# Side-chain swaps in a minibinder against a polyketide cyclase

The target is a polyketide cyclase from Comamonadaceae.

Target sequence: MNQQTNEDRGAQSRVIVQRVACEWRRAYRVAADPTRLPDWASGLAKSALLPQGDHWIVRTPESGDARMRFAPANDFGVLDHWVAPEGVPEVYLPFRVIGVAPDACELQFTLLRQPHMDDAAFERDAAWIARDLQALKRLLEAG

Starting binder sequence: SKAEEELQALFESMLAQAKEYHDEHKSEDLSDEENWAILFGMLIMVFIVMQTIRIIYMYKNGGYFRKRR

The two are predicted to dock like this:
């Protein structure tokens, strides 16, 4: 249970971890660069993520657009991205893939507490991310 | 909450649709491992986009700024 101090919690973080039984190195390059997805592979994801110069536009049906940029391609499993909704300071979203065994990796999302985010909002986001990572694990391991 | 359940259902639907589309459209010119890498990358990108959509939703609807629901 987290404490009730809101405005001074900008340094608070939590790493949400999901183990996945898959080899990651060949797949990382596709995940790191959306332009490498084949046209047929990404219907909904590509329709929501549009290239624009040195960044991407994330489209939502009802909530407006945001600017997004990715860490440069690398060999260290870094999938960090930054999101700037209209009128909102840029939000940093650290996301890493760590090889923990030849056929296993960890997906590690770092939830950074945003200004004015209360404890309930922080815990809500943590729970969503954990459930989403579990759903991702299930699909990556199926089949 | 209801909104949270709807966003989670959307994400799981997007993942399932991506997997189904991939299974129907695998490239014959690529190895099974290469086709798997494309699936992995696509699913990761769906996750990233979905977290972004949730962040936009929360900011637009006051979810981070102490508003009652």
């Amino acid at each position: 249970m987290n404490q009730q101090t809101n405005e001074d919690r900008g340094a608070q973080s939590r790493v949400i971890v999901q183990r996945v039984a898959c080899e990651w190195r060949r797949a990382y390059r596709v995940a790191a660069d959306p332009t490498r997805l084949p046209d047929w592979a990404s219907g909904l994801a590509k329709s929501a993520l549009l290239p624009q110069g040195d960044h991407w536009i994330v489209r939502t049906p009802e909530s407006g657009d945001a600017r997004m940029r990715f860490a440069p391609a690398n060999d260290f499993g870094v999938l960090d991205h930054w999101v700037a909704p209209e009128g909102v300071p840029e939000v940093y979203l650290p996301f890493r893939v760590i090889g923990v065994a030849p056929d296993a990796c960890e997906l590690q999302f770092t939830l950074l507490r945003q200004p004015h985010m209360d404890d309930a909002a922080f815990e809500r986001d943590a729970a969503w991310i954990a459930r989403d990572l579990q759903a991702l694990k299930r699909l990556l391991e199926a089949g | 909450s209801k909104a949270e359940e709807e966003l989670q259902a959307l994400f799981e639907s997007m993942l399932a649709q991506a997997k189904e589309y991939h299974d129907e459209h695998k490239s014959e010119d690529l190895s099974d491992e290469e086709n798997w890498a494309i699936l992995f990358g696509m699913l990761i990108m769906v996750f990233i986009v979905m977290q972004t959509i949730r962040i936009i939703y929360m900011y637009k609807n006051g979810g981070y700024f102490r508003k009652r629901r």

All structures and binding changes described here are computational predictions, not experimental observations.

## E4W/L15Y/I55F

What happens when three binder positions become aromatic? E4 forms a salt bridge with target R124 and touches W128, L15 meets target A135, L136 and L139, and I55 rests on target L93.

Result: Predicted affinity decreases sharply, and the starting design stays. The variant has no reliably modelled position on the target, so contacts cannot explain the loss, though crowding by the larger rings is plausible.

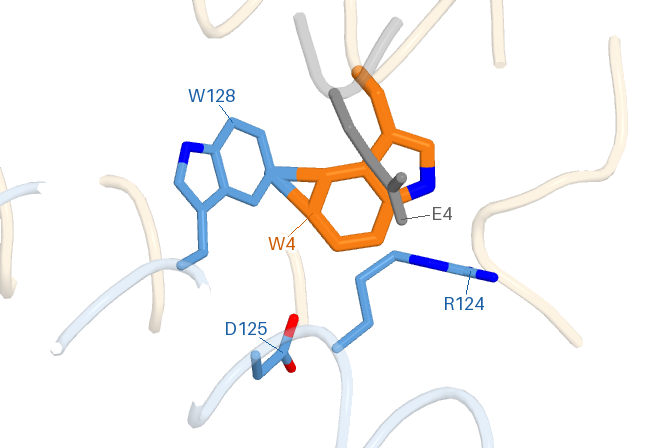
E4W beside target R124, D125 and W128, with the old side chain gray, the new one orange and target residues blue. Only one of the repeated predictions is pictured each time, with dashes for its possible hydrogen bonds; the text follows the consensus of the predictions, so the two can differ.

## I38R/I48S/Q51Y

How does the binder's second helix take these three swaps? I38 touches target P38, I48 lies against target M68, F70, H81 and F95, and Q51 hydrogen-bonds to target D132.

Result: The variant is expected to be a stronger binder and becomes the best design so far. R38 still touches target P38, and S48 hydrogen-bonds to target H81. Y51 reaches target L93, F109 and I129 and hydrogen-bonds to D125. A ring tipped with a hydroxyl may suit this mixed patch, but no swap is tested alone.

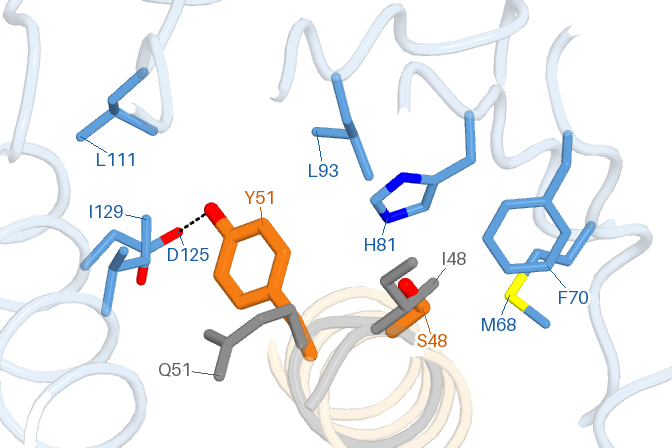
I48S and Q51Y with target F70, H81, L93, D125 and I129.

## S48I/Y64F

What if the binder gives up two hydroxyls? S48 hydrogen-bonds to target H81 and touches F70, while loop residue Y64 hydrogen-bonds to target D125 and touches M117 and A121.

Result: Predicted affinity is about the same, and neither swap is kept. I48 meets target H81 and F95, and F64 retains target M117. Either the lost hydrogen bonds matter little or the new packing offsets them.

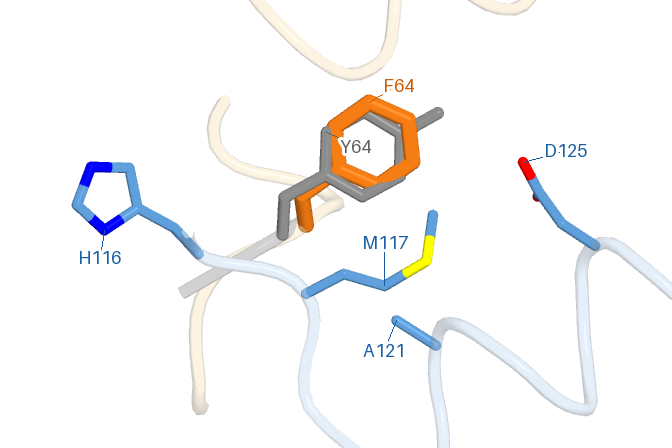
Y64F with target H116, M117, A121 and D125.

## L7I/W36E/I56Y

What follows from swaps spread over both helices? L7 touches target W128, W36 covers target C22, A27 and L140, and I56 lies along target V58, T60 and S63 through A66.

Result: This variant underperforms in silico and is dropped. I7 keeps target W128, and Y56 shifts toward target P85. E36 gains a salt bridge with target R26 but leaves A27 and L140, perhaps a poor exchange for nonpolar contact.

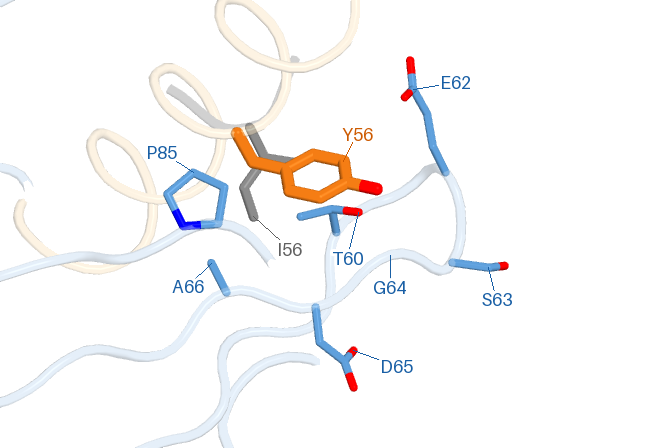
I56Y with target T60, G64, D65 and P85.

## Y21E/F47L

What comes of removing two aromatic rings? Binder Y21 touches target P38 and W40, and binder F47 sits among target F95, F109, I129, D132, L133 and L136.

Result: The pair is expected to reduce affinity greatly and is not kept. E21 loses target P38, and L47 no longer reaches target F95 or I129. Leucine probably underfills this largely hydrophobic pocket, although Y21E may share the blame.

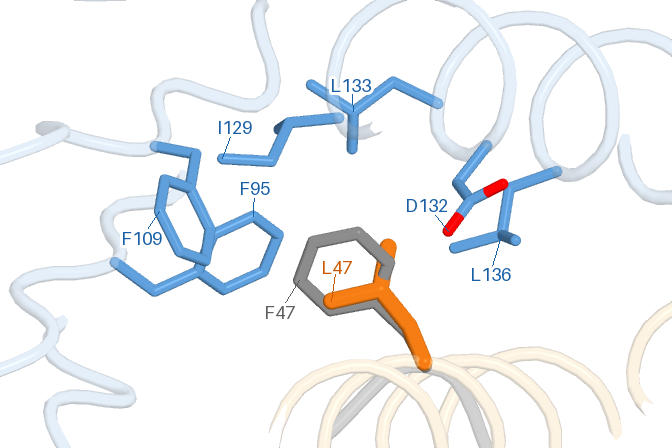
F47L among target F95, F109, I129, L133 and L136.

## L15Q/A37Q/Y64F

How do two glutamines fare alongside Y64F? L15 touches target L139, A37 touches target V30, and Y64 meets target M117, A121 and D125.

Result: By the model, this variant is much less likely to bind, so it is set aside. Q15 stays on target L139, Q37 adds target R26, and F64 keeps only target A121. Since Y64F also appears in a neutral variant, suspicion falls on the polar amides placed against nonpolar side chains.

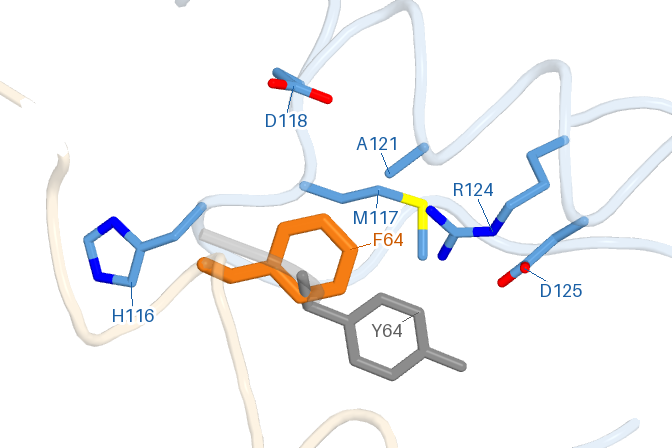
Y64F near target M117, D118, A121 and D125.

## E4F/F40V

What if the first helix gains a phenylalanine and the second loses one? E4 touches target W128, and F40 nestles among target A27, L79, L107 and L140.

Result: A much weaker binder is expected, and both swaps are discarded. F4 still meets target W128, but V40 falls short of target L79 and L107. An unfilled hydrophobic space is a likely cause, though binder Q8 also loses its hydrogen bond to target R131.

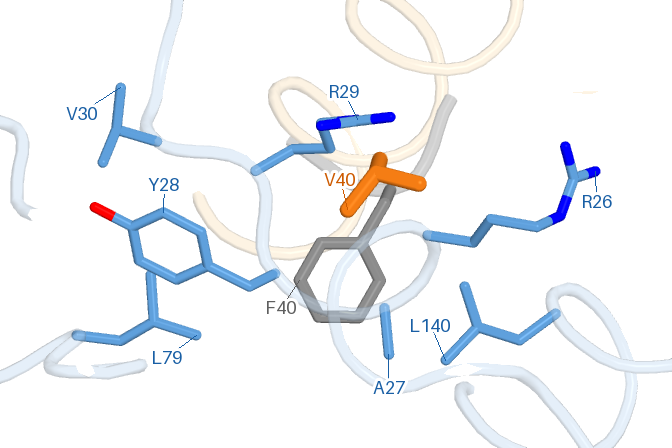
F40V with target A27, V30, L79 and L140.

## L7P/K60S

What do proline and serine do in the binder's helices? They replace L7, which leans on target W128, and K60, which touches target S63.

Result: Predicted affinity decreases steeply, leaving the best design so far unchanged. S60 hydrogen-bonds to target S63, while P7 makes no lasting contact. Proline lacks the backbone hydrogen that helices rely on, so it may distort the first helix.

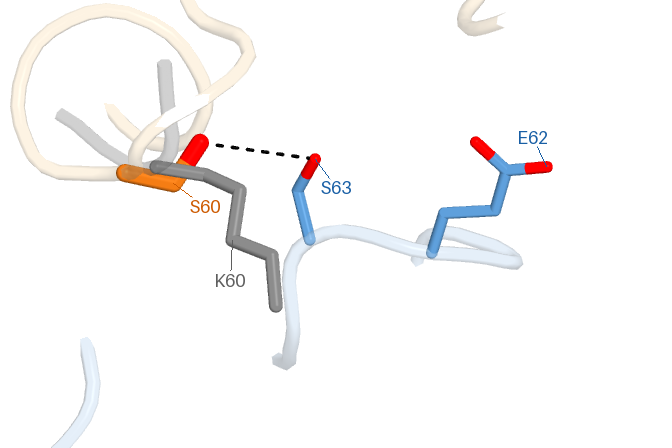
K60S beside target E62 and S63.

## A18M/K60E/F65I

How does a charge reversal combine with two nonpolar swaps? A18 touches target W40, K60 meets target S63, and F65 rests on target H116.

Result: The combination is expected to reduce affinity and is not adopted. M18 adds target L44, and E60 hydrogen-bonds to target S63 and the G64 backbone. However, I65 only grazes target H116 and D118, and binder I56 loses target S63 and G64. These losses may outweigh the gains.

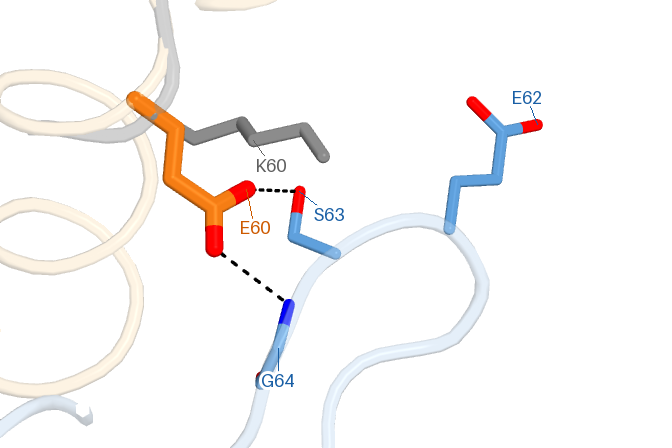
K60E beside target E62, S63 and G64.

## F11M/L43I/F47I

What happens when hydrophobic side chains change shape? F11 touches target D132 and A135, L43 meets target L139 and L140, and F47 fills the pocket around target F95 and F109.

Result: The variant underperforms by a wide margin in silico and is dropped. M11 loses target A135, I43 trades target L140 for L136, and I47 keeps only target D132 and L136. As with leucine, a smaller side chain at position 47 seems to leave the pocket partly empty.

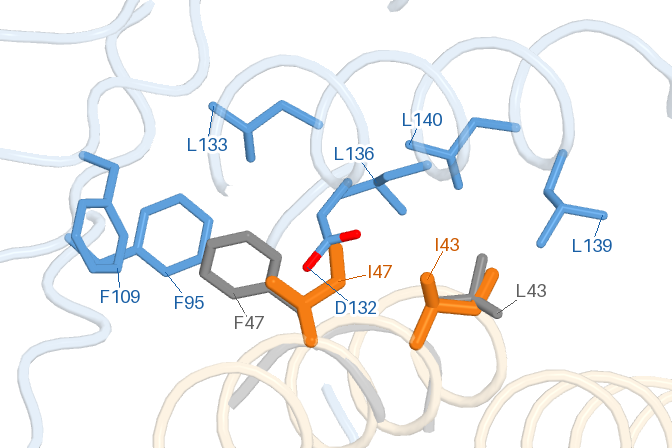
F47I and L43I with target F95, F109, L136, L139 and L140.

## L7S/Q8Y/F65R

What is the effect of swaps near both ends of the binder? L7 touches target W128, Q8 hydrogen-bonds to target R131, and F65 contacts target H116.

Result: Binding becomes far less likely by the model, and nothing is carried forward. Each new residue keeps its partner, but Y8 loses the hydrogen bond while adding contact with target W128. That loss and serine's low helix preference could both contribute.

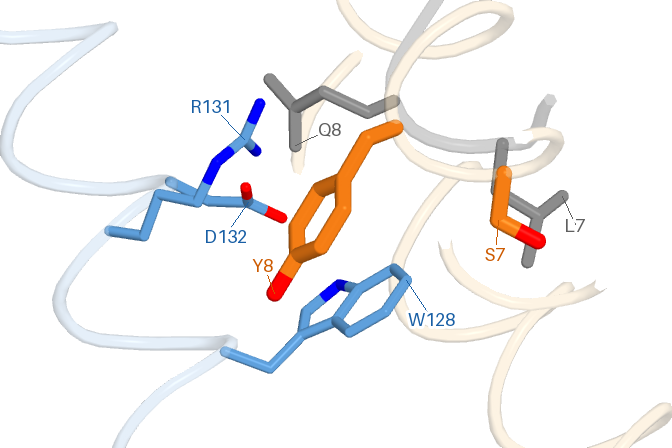
Q8Y and L7S with target W128, R131 and D132.

## Y21F/V46I/S48F

How does a more hydrophobic binder compare? Y21 touches target P38 and W40, V46 also meets target W40, and S48 contacts target F70 and H81.

Result: The variant performs about equally in silico and is not kept. F48 spreads over target F70, L79, H81 and F95. Target W40 stays in contact with I46 but not F21. Position 48 apparently has room for a ring, with no clear benefit in this combination.

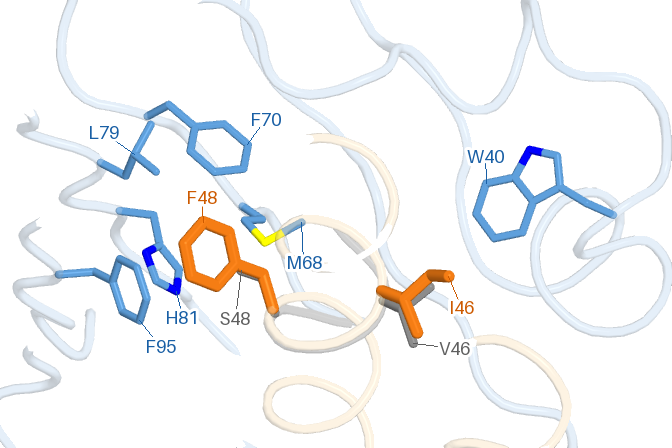
S48F and V46I with target W40, F70, L79, H81 and F95.

## Q17V/R54D/K60T

What if the binder becomes more negative? Q17 brushes target W40 and G43, R54 forms a salt bridge with target D125 and lies on W128 near R124, and K60 touches target S63.

Result: These swaps are expected to reduce affinity severely and are discarded. V17 and T60 change little in their contacts. D54 puts a negative charge beside target D125, which also loses its hydrogen bond to binder Y64. Turning attraction into repulsion is the likeliest explanation.

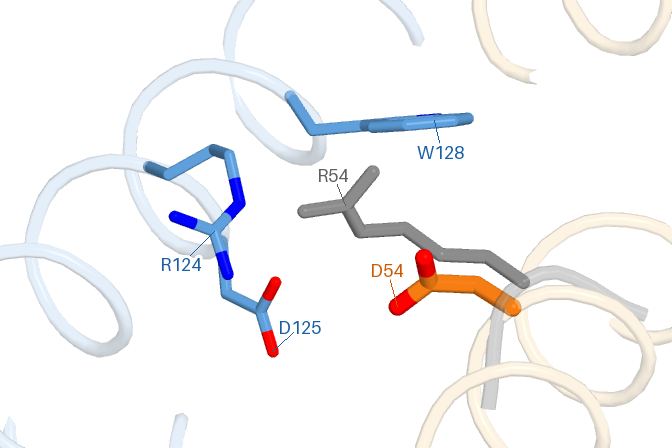
R54D with target R124, D125 and W128.

## T52R/I55E/F65N

How do two charges and an amide fare? T52 touches target V58 and V83, I55 meets target L93, and F65 rests on target H116.

Result: This is expected to be a far weaker binder and is set aside. No dependable bound arrangement emerges, so its contacts are unknown. Burying charges against valine and leucine would plausibly be costly.

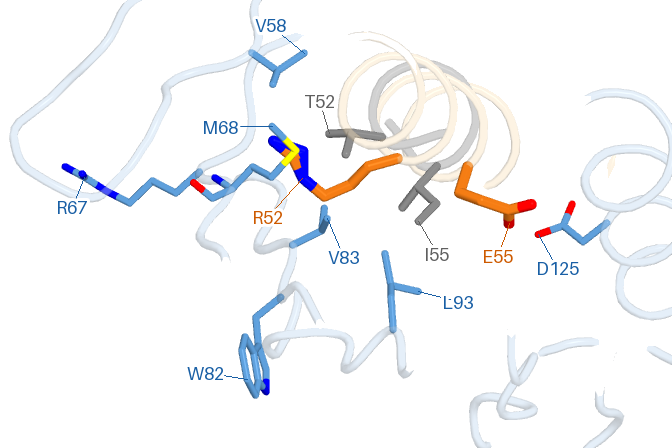
T52R and I55E, laid onto the earlier design's pose, with target V58, M68, V83 and L93.

## M14L/W36E

What does W36E do with a different companion swap? M14 touches target L44, and W36 covers target C22, A27 and L140.

Result: Predicted affinity decreases, and the pair is dropped. L14 keeps target L44, while E36 gives up the tryptophan's contacts for a salt bridge with target R26. Both variants carrying E36 lose this position's contact with target L140, suggesting that the ion pair is an inadequate substitute.

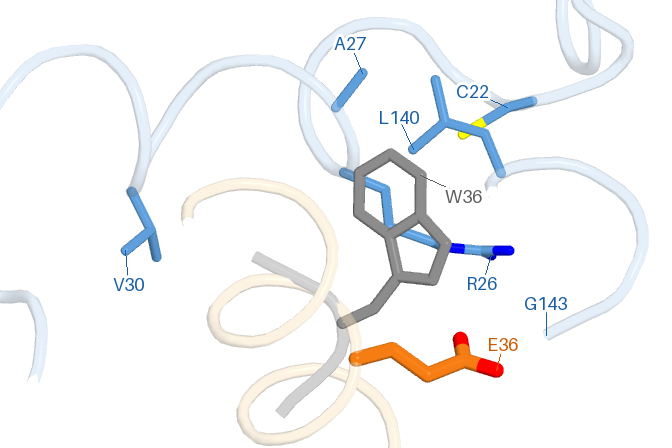
W36E with target C22, R26, A27 and L140.

## W36M/Y51Q

What if flexible side chains replace two aromatics? W36 lies on target C22, A27 and L140, and Y51 contacts target L93, F109, D125 and I129.

Result: Little change in affinity is predicted, so the best design so far stands. M36 touches target L140 and G143, and Q51 regains its hydrogen bond to target D132. Neither ring appears essential, which cautions against crediting the earlier gain to Y51 alone.

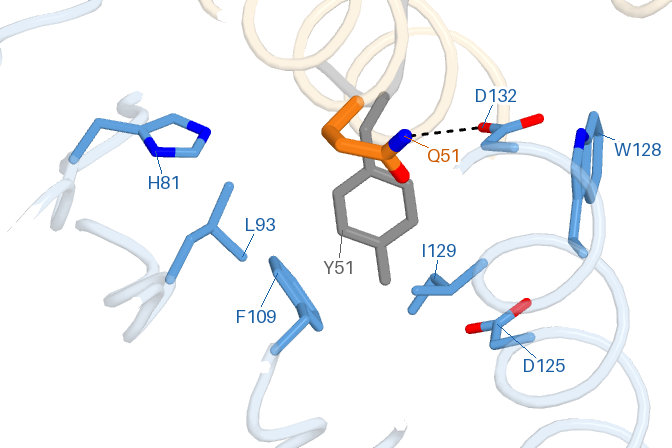
Y51Q with target L93, F109, D125, I129 and D132.

## W36R/S48I

How does arginine at 36 pair with isoleucine at 48? W36 touches target C22, A27 and L140, and S48 touches target F70 and hydrogen-bonds to H81.

Result: The pair is expected to enhance affinity, making this the best design so far. R36 lies against target L140 and hydrogen-bonds to the backbones of A21 and L140, while I48 meets target H81 and F95. Arginine may help by combining a nonpolar stem with a hydrogen-bonding tip. S48I gives no gain alongside Y64F, but its share here is unresolved.

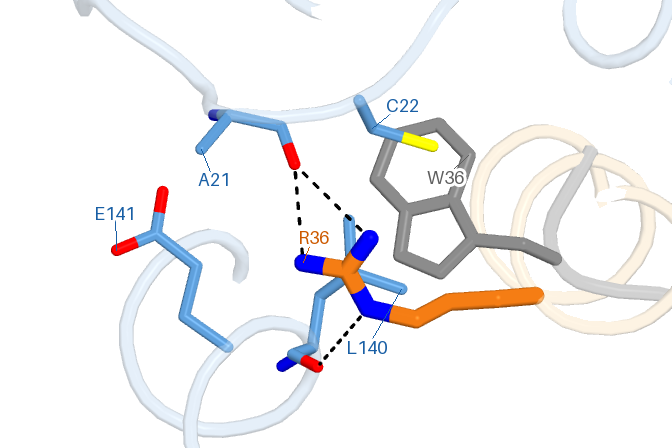
W36R, with the old binder laid onto the new pose, beside target A21, C22, L140 and E141.

## L30F/R36Y/I55V

What do two added rings and a shorter side chain change? Loop residue L30 grazes target R26, R36 hydrogen-bonds to the target backbone at A21 and L140, and I55 touches target L93.

Result: The model finds binding about as likely as before, and the swaps are not kept. F30 has no stable partner, and V55 shifts to target V83. Y36 keeps the hydrogen bond to target A21 and touches C22 and L140, probably covering much of arginine's role.

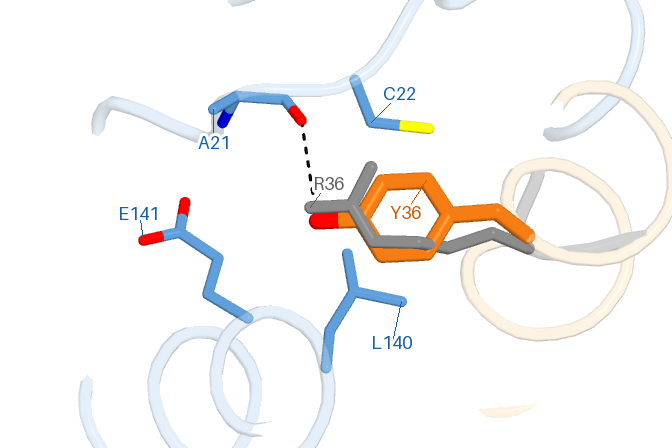
R36Y with target A21, C22, L140 and E141.

## The final design: W36R/I38R/Q51Y

The best design overall comes from the W36R/S48I variant. With position 48 back to isoleucine, it differs from the start by W36R/I38R/Q51Y. It is expected to be a much stronger binder than the start, and its interface is modelled with confidence.

Final sequence: SKAEEELQALFESMLAQAKEYHDEHKSEDLSDEENRARLFGMLIMVFIVMYTIRIIYMYKNGGYFRKRR

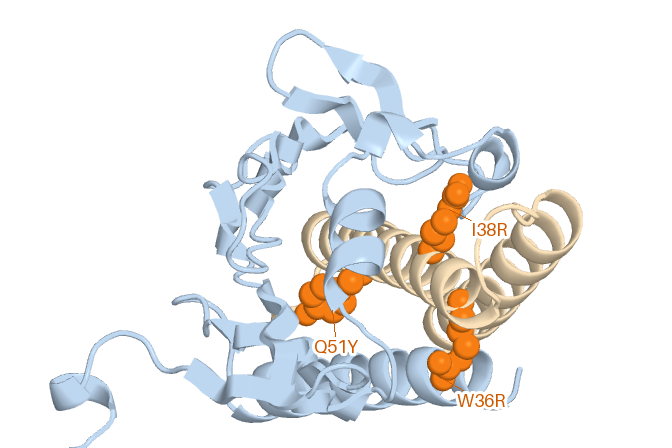
The final complex, with the target pale blue, the binder pale orange and side chains that differ from the start as orange spheres.

## What does this target want from a binder?

The predictions favor a hydrophobic face on the second helix, with F40 reaching target A27, L107 and L140, and F47 filling the pocket at target F95, F109 and I129. Beside these, they favor uncharged residues at binder positions 52 and 55. Position 48 accepts serine, isoleucine or phenylalanine.

Around this core, the favored residues combine packing with polar bonds. Binder Y51, R54 and Y64 converge on target D125, although glutamine at 51 is tolerated. Position 36 does best with a side chain that stays on target L140: arginine in the final design, with tryptophan, methionine and tyrosine also workable. On the first helix, the predictions favor keeping E4, L7 and Q8 near target W128, and F11 and L15 against target D132 and A135.

They disfavor smaller side chains at binder positions 40 and 47, acids at 36 and 54, charges at 52 and 55, aromatics at 4 and proline within the first helix. Because every variant combines swaps, each of these preferences remains an inference.